The binder in this study covers a helical surface of a DUF357 domain-containing protein from an unclassified member of Candidatus Micrarchaeota, where hydrophobic side chains lie among acidic and basic ones. The binder is a nanobody (VHH) of 124 residues. All structures and outcomes here are computer predictions, and real binding may differ.

Target sequence: MADKVAETRIKKDIVEFDLKYPKIVKRAGKRYGEILDLALRYRKDTEFFLEKKDYITAFGAINYGFGLMDAVEKIVEIEKR

Starting nanobody: QVKLEESGGGLVQAGGSLRLSCAASERLSSNRNVAWFRQAPGAEREFVAVIILKYDIAYYADSVKGRFTISRDNAKVTVYLQMNNLKREDTAVYFCAVSNSSLADLEEDSFDYWGQGTQVTVSS

Structure prediction before any mutation:
Amino acid sequence: MADKVAETRIKKDIVEFDLKYPKIVKRAGKRYGEILDLALRYRKDTEFFLEKKDYITAFGAINYGFGLMDAVEKIVEIEKR
Amino acid sequence: QVKLEESGGGLVQAGGSLRLSCAASERLSSNRNVAWFRQAPGAEREFVAVIILKYDIAYYADSVKGRFTISRDNAKVTVYLQMNNLKREDTAVYFCAVSNSSLADLEEDSFDYWGQGTQVTVSS
């Protein structure tokens, strides 16, 4: 039960990351490509740890990936003011 | 090379239902996403729904959420779009598309394989 809940949550987070990521890349252009590439690497790491049933590490990885992506989104938003 | 064939389109009264089918020429690997797009006359093609095969998760455009359901047959190469409570603004040619990537990218250019489309017309 608890493992299935964690697995389901992490899968949903991966998909939500994937839906958001290309929109952020389009908005940010190439200026922040290095950071966005790093965010994508953490998203891929999430899959690796999810497959090994290491849910704590997987959850940490996807949250870090979101953190990097969301920071770029916010920076771009501020720069357009 | 994947070939896609849509079926199930037609004329339906507002409030009615249709079920579209997308038959693939071969079994789709779990590393692909299958989406429905639609194009009304004079408009650009727009995203409707996607199923992420790897995780069996679906996402929908806001305009169809709660009314449309995307699904697949586990033993077959068919993806379905169940369209309920149809409205006049749902009138369009509906296209099935298959991605070339496991990432859940909804942009048109992330989809390499497209069907010919099936017309859905919603009358008042």
């Amino acid at each position: 039960m608890a493992d299935k809940v964690a697995e389901t949550r992490i899968k949903k987070d991966i998909v939500e990351f994937d839906l958001k990521y290309p929109k952020i890349v389009k908005r940010a252009g190439k200026r922040y490509g290095e950071i966005l590439d790093l965010a994508l690497r953490y998203r891929k790491d999430t899959e690796f740890f999810l497959e090994k049933k290491d849910y704590i590490t997987a959850f940490g990885a996807i949250n870090y990936g979101f953190g990097l992506m969301d920071a770029v989104e916010k920076i771009v938003e501020i720069e357009k003011r | 090379q994947v070939k896609l064939e849509e079926s199930g389109g037609g004329l339906v009264q507002a409030g009615g239902s249709l079920r579209l089918s997308c038959a693939a020429s071969e079994r789709l690997s779990s590393n692909r996403n299958v989406a429905w797009f639609r194009q009304a006359p004079g408009a650009e093609r727009e995203f409707v729904a996607v199923i992420i095969l790897k995780y069996d998760i679906a996402y929908y455009a806001d305009s169809v959420k709660g009314r449309f359901t995307i699904s697949r047959d586990n033993a077959k190469v068919t993806v379905y779009l169940q369209m309920n409570n149809l409205k006049r603004e749902d009138t369009a040619v509906y296209f099935c598309a298959v991605s070339n990537s496991s990432l859940a990218d909804l942009e048109e250019d992330s989809f390499d394989y497209w069907g010919q489309g099936t017309q859905v017309t919603v009358s008042s």

Residues are numbered sequentially along each chain, without an antibody numbering scheme. Each variant is built from the best design so far, the current lead, and compared with it. The first lead is the starting nanobody, which cannot be placed reliably on the target.

## Variant 1: Y55K

Y55K probably leaves the binder holding the target less tightly. It replaces an aromatic ring in CDR2 with a flexible, positively charged chain. Neither version docks convincingly, so contacts cannot explain the decline, and Y55 stays.

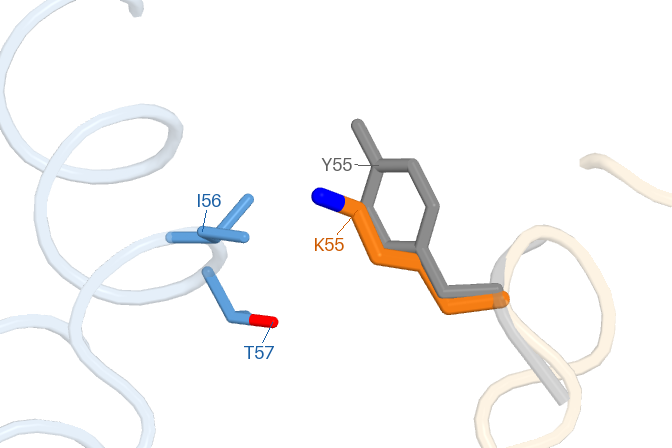
Y55K near target I56 and T57, with the old side chain in gray, the new one in orange and target residues in blue. Each close-up shows one of several predicted models, with close polar atoms joined by dashes; some don't hold up in repeat predictions, and the text doesn't count them.

## Variant 2: Y55S, S102D, A104T

Together, Y55S, S102D and A104T seem to hurt predicted binding. CDR2 loses its ring at 55, while CDR3 gains a negative charge and a branched side chain. The placement remains uncertain and no edit can be singled out, so all are dropped.

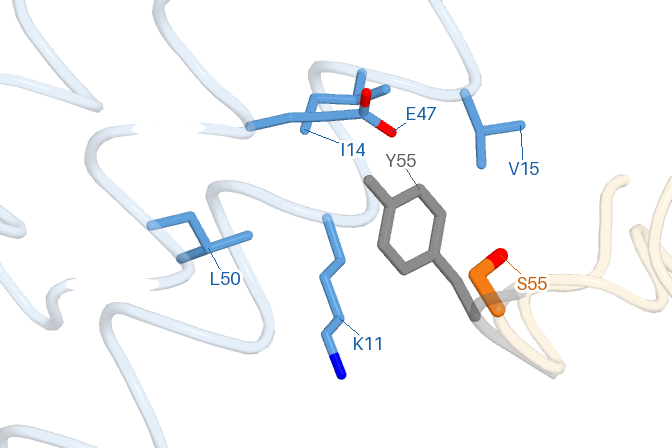
Y55S with target K11, I14, V15, E47 and L50.

## Variant 3: L106W

The thing to know about L106W is that it weakens the predicted interaction. Tryptophan offers CDR3 more hydrophobic surface than leucine, but the extra bulk brings no dependable binding mode. L106 stays.

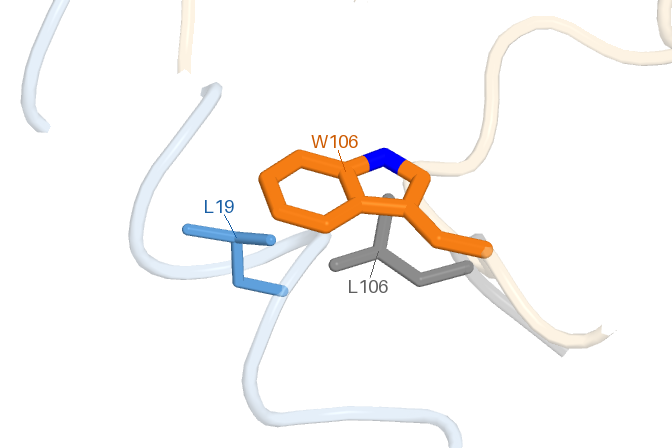
L106W beside target L19.

## Variant 4: L106P

With L106P in place, the binder is expected to bind worse. Proline restricts the backbone and removes its amide hydrogen, which may not suit this loop, though there is no trustworthy complex to check. Leucine is again retained.

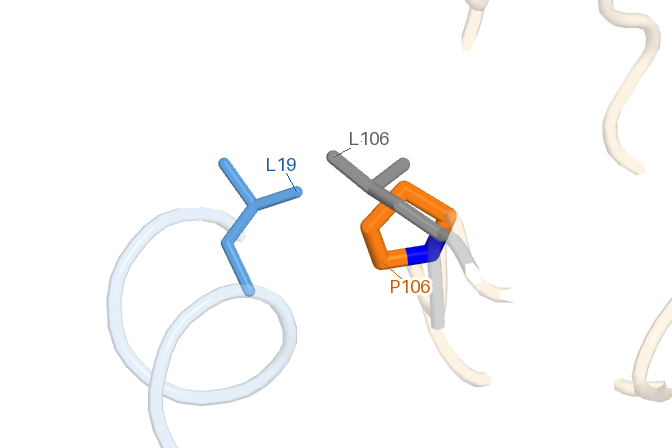
L106P beside target L19.

## Variant 5: D105G

Modelled with the target, the D105G variant appears to be a much stronger binder. The nanobody now settles into a defined position, with G105 in CDR3 lightly touching target L19 and P22.

Such light contact is unlikely to supply the gain itself. More plausibly, aspartate was an obstacle, since its charge would be costly to bury against these nonpolar residues. This variant becomes the current lead.

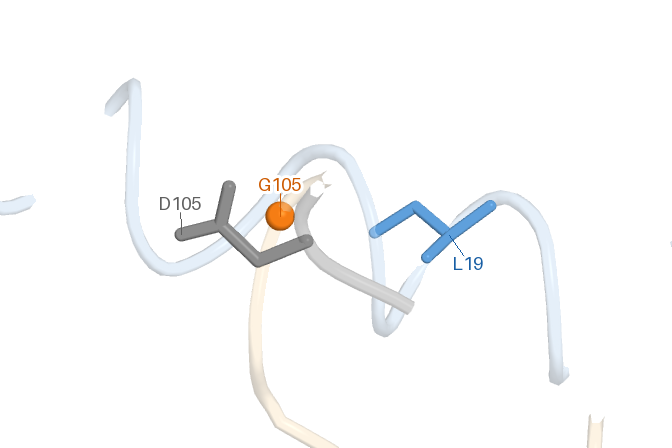
D105G beside target L19.

## Variant 6: A104V

The predicted affinity of A104V comes out far behind that of the current lead. Binder A104 just brushes target D18, L19 and P22, and with valine the complex is no longer well defined. A branched side chain may not fit where the loop runs so near the helix. Alanine stays.

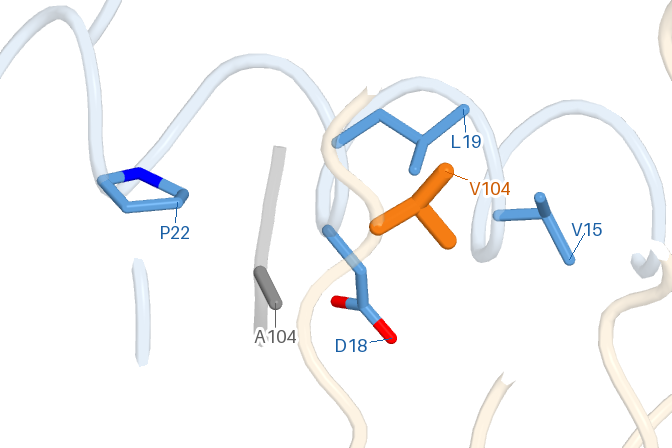
A104V with target V15, D18, L19 and P22.

## Variant 7: Y59R

Y59R probably loosens the binder's hold on the target. In CDR2, Y59 rests against target V15, E16 and L19. Arginine keeps the L19 contact and forms a salt bridge with E16, but gives up V15.

An exposed salt bridge often earns little, because water already solvates both charges well, and here it may not repay the lost packing. The edit is dropped.

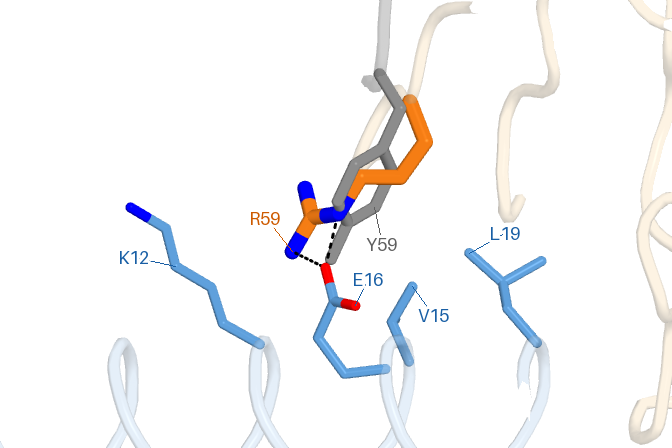
Y59R with target K12, V15, E16 and L19.

## Variant 8: L103G, A104E, D109G

The combination of L103G, A104E and D109G seems to hurt predicted binding badly. In the current lead, L103 lies against target D18, Y21 and L40, A104 sits near D18, and D109 forms a salt bridge with K26.

The glycines remove the packing and bridging side chains, while glutamate brings a negative charge toward D18. Any of these could explain why the variant has no reliable placement, and none is kept.

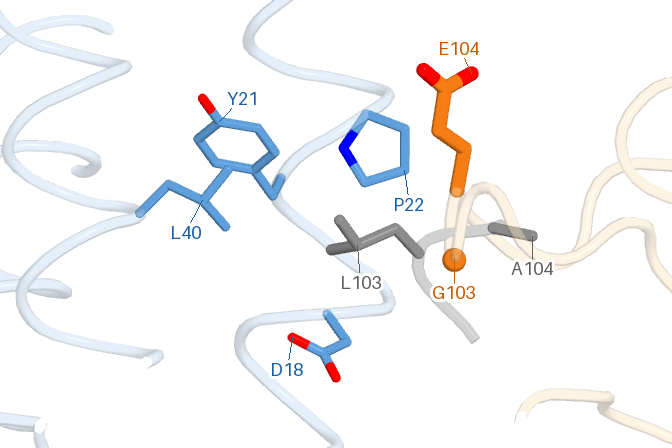
L103G and A104E with target D18, Y21, P22 and L40.

## Variant 9: S102G

S102G greatly weakens the modelled interaction. Binder S102 only grazes target D18 and R43, yet with glycine the docking becomes uncertain. Those contacts hardly account for so large a loss, and glycine may instead make CDR3 too flexible. Serine stays for now.

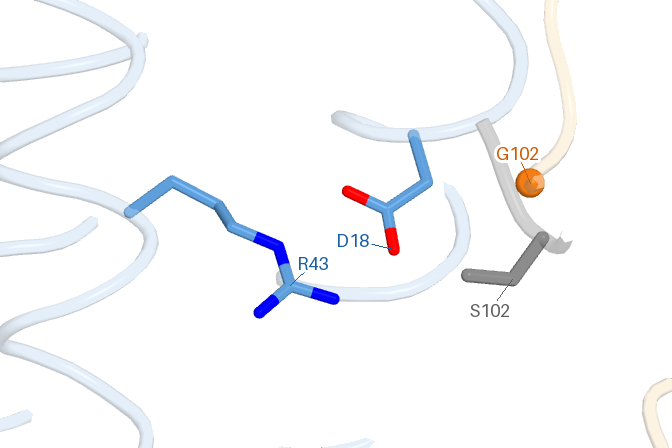
S102G with target D18 and R43.

## Variant 10: I52H

With I52H in place, the binder is predicted to bind far better. I52 in CDR2 lies against target V15. Histidine preserves that contact and adds a hydrogen bond to D18, and binder S102 gains a hydrogen bond to D18 as well.

Histidine seems well suited to this boundary between nonpolar and charged surface, offering a flat ring to the valine and a donor to the carboxylate. This variant becomes the current lead.

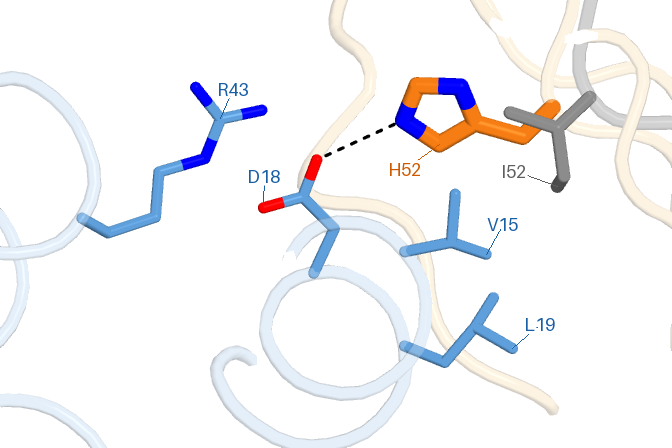
I52H with target V15, D18, L19 and R43.

## Variant 11: K54H, Y59V, S102N

The variant carrying K54H, Y59V and S102N appears in the model to be a stronger binder, although each edited position loses contacts. K54 has salt bridges to target E47 and E51, whereas H54 only skims E47. Y59 contacts V15, E16 and L19 and hydrogen-bonds to E16, whereas V59 keeps just L19. S102 hydrogen-bonds to D18 and R43, whereas N102 merely brushes D18.

The gains appear elsewhere: binder H52 now also packs against D18, and A104 forms a backbone-to-backbone hydrogen bond with it. The loops may be seating better around D18, but no single edit can take the credit. All three pass into the new lead.

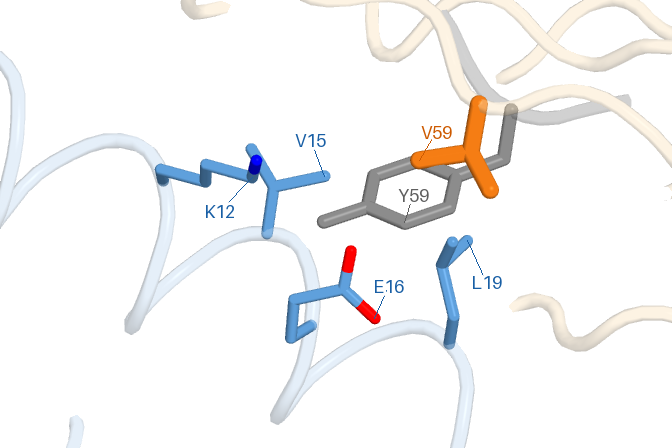
Y59V with target K12, V15, E16 and L19.

## Variant 12: G105S

For G105S, predicted affinity comes out about even with the current lead. Glycine lightly touches target D18, L19 and P22, and serine does the same with L19, P22 and K23. Binder E107 gains a salt bridge to K26, without evident benefit.

Position 105 thus accepts a small neutral side chain, suggesting that the earlier trouble was aspartate's charge or size. The lead keeps G105.

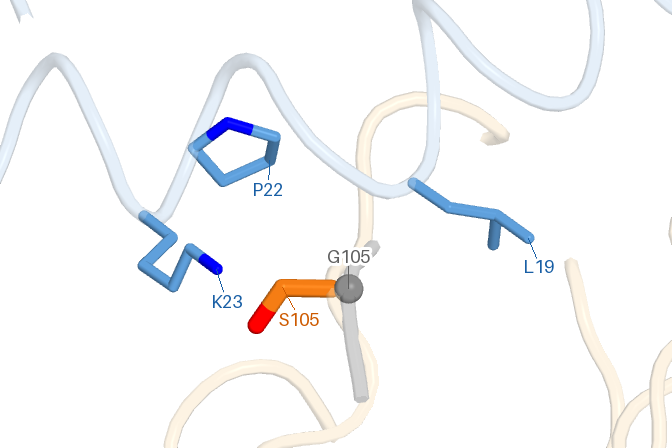
G105S with target L19, P22 and K23.

## Variant 13: I57D, N102E, L103R

I57D, N102E and L103R together probably leave the binder bound far less tightly, and its position becomes unclear. Charges replace I57, which lies against target K11 and V15, and L103, which meets D18, Y21 and L40. Glutamate at 102 also puts an acid near D18. Lost hydrophobic packing and repulsion are both plausible causes, which this variant cannot separate. The lead is unchanged.

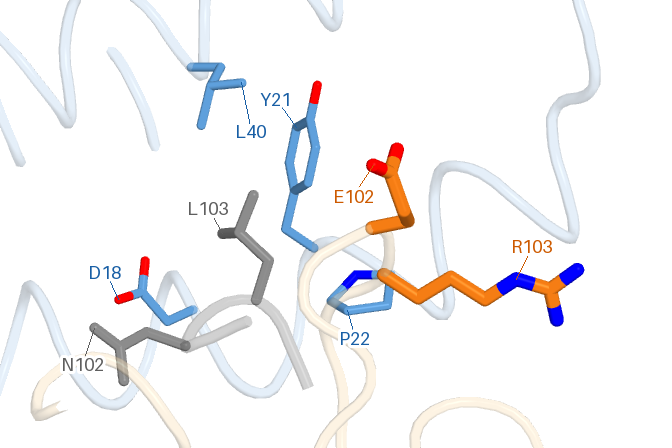
L103R and N102E with target D18, Y21, P22 and L40.

## Variant 14: N33Y

N33Y seems to cause a large drop in predicted binding. N33 in CDR1 makes only glancing contact with target L19, while tyrosine reaches V15 and D18 and hydrogen-bonds to D18.

However, binder H52 loses both its hydrogen bond and its packing with D18, and Y55 loses V15. The new ring apparently competes for surface that CDR2 already uses well, so a new contact must be weighed against those it displaces. N33 stays.

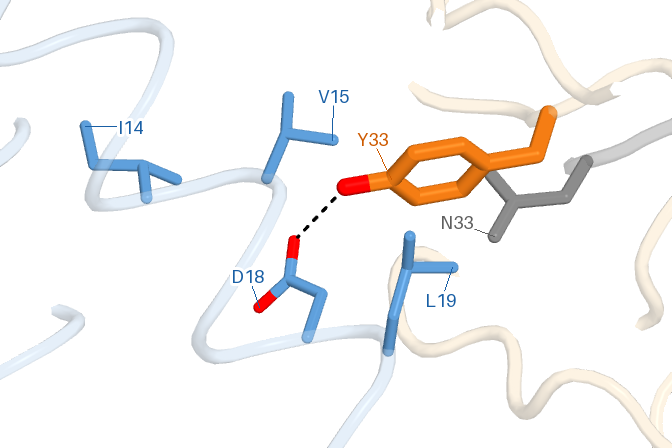
N33Y with target I14, V15, D18 and L19.

## Variant 15: H52Y

H52Y sharply weakens the computed interaction. H52 fits against target V15 and D18 and hydrogen-bonds to D18, but with tyrosine no convincing complex emerges. Tyrosine can also donate a hydrogen bond, so its greater length and bulk are the likelier problem. Histidine stays.

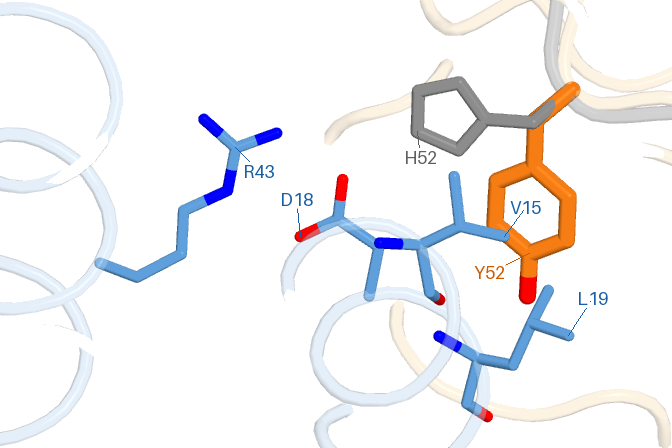
H52Y with target V15, D18, L19 and R43.

## Variant 16: D109E

With D109E in place, the binder is expected to bind about as well as before. Both acids form a salt bridge with target K26, whose flexible chain can presumably adjust to the extra methylene. The lead keeps D109.

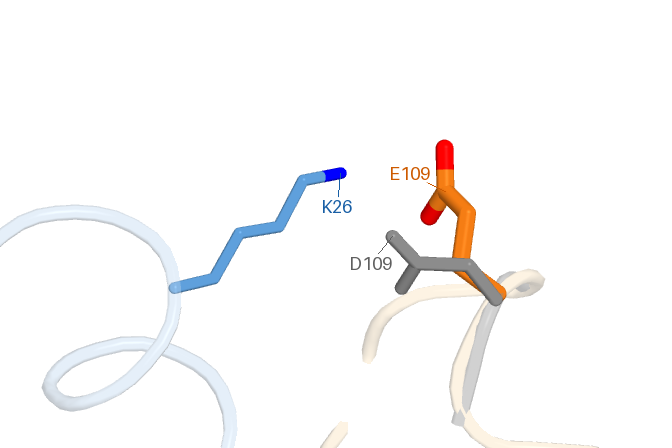
D109E with target K26.

## Variant 17: H52D

Modelled with the target, the H52D variant looks like a much weaker binder and cannot be docked with confidence. Aspartate offers little nonpolar surface to target V15 and sets a negative charge where histidine hydrogen-bonds to D18. Repulsion may explain why it fares so poorly at a position that tolerated isoleucine. H52 is retained.

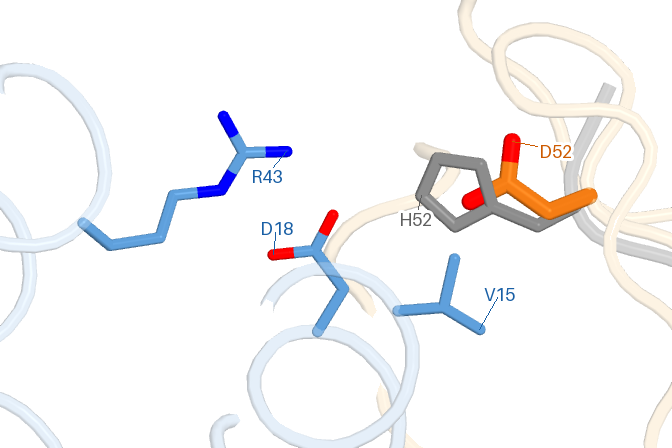
H52D with target V15, D18 and R43.

## Variant 18: Y55D, A104R, E107H

With Y55D, A104R and E107H, predicted affinity falls far behind the current lead, and the binding mode is unresolved. Y55 nestles among target K11, I14, V15, E47 and L50 and hydrogen-bonds to E47, so aspartate removes a broad contact and brings like charges together. Arginine may crowd the spot where the A104 backbone bonds to D18, and histidine replaces the E107 side chain that rests on K23. Their separate effects are unknown, and all are dropped.

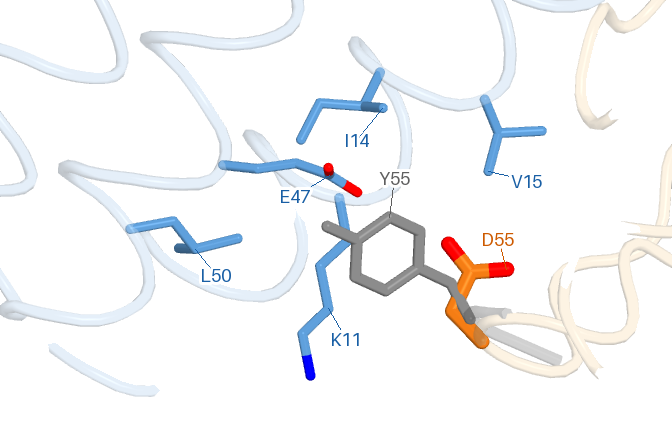
Y55D with target K11, I14, V15, E47 and L50.

## What this target wants

The best design overall is variant 11, which carries I52H, K54H, Y59V, S102N and D105G. It has a confidently modelled interface and is predicted to bind far better than the starting nanobody.

Final sequence: QVKLEESGGGLVQAGGSLRLSCAASERLSSNRNVAWFRQAPGAEREFVAVIHLHYDIAVYADSVKGRFTISRDNAKVTVYLQMNNLKREDTAVYFCAVSNSNLAGLEEDSFDYWGQGTQVTVSS

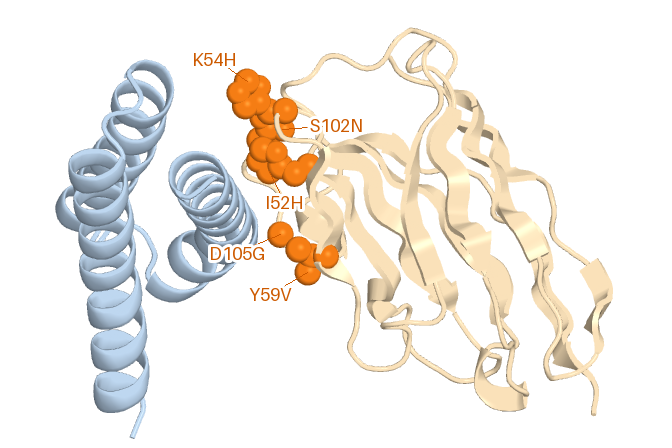
The final complex, with the target in pale blue, the binder in pale orange and side chains that differ from the start as orange spheres.

The predictions favor an interface built by CDR2 and CDR3 around target V15, D18 and L19. Histidine is the best residue tried at binder position 52, covering V15 while hydrogen-bonding to D18. Y55 supplies a broad aromatic contact and a hydrogen bond to E47. Hydrophobic side chains make much of the rest: I57 against K11 and V15, L103 against D18, Y21 and L40, and V50, V59 and L106 around L19. Several of these roles rest on modelled contacts more than on isolated edits.

Where CDR3 passes the helix, the predictions favor small residues: alanine at 104, whose backbone bonds to D18, and glycine or serine at 105. Position 102 accommodates serine or asparagine. Nearby, E107 rests on K23, and either acid at 109 pairs with K26.

The predictions disfavor aspartate at 52 or 105, glycine at 102, valine at 104 and tyrosine at 33 or 52. They also give little reason to chase extra salt bridges, favoring instead designs that keep their nonpolar packing and the close fit around D18.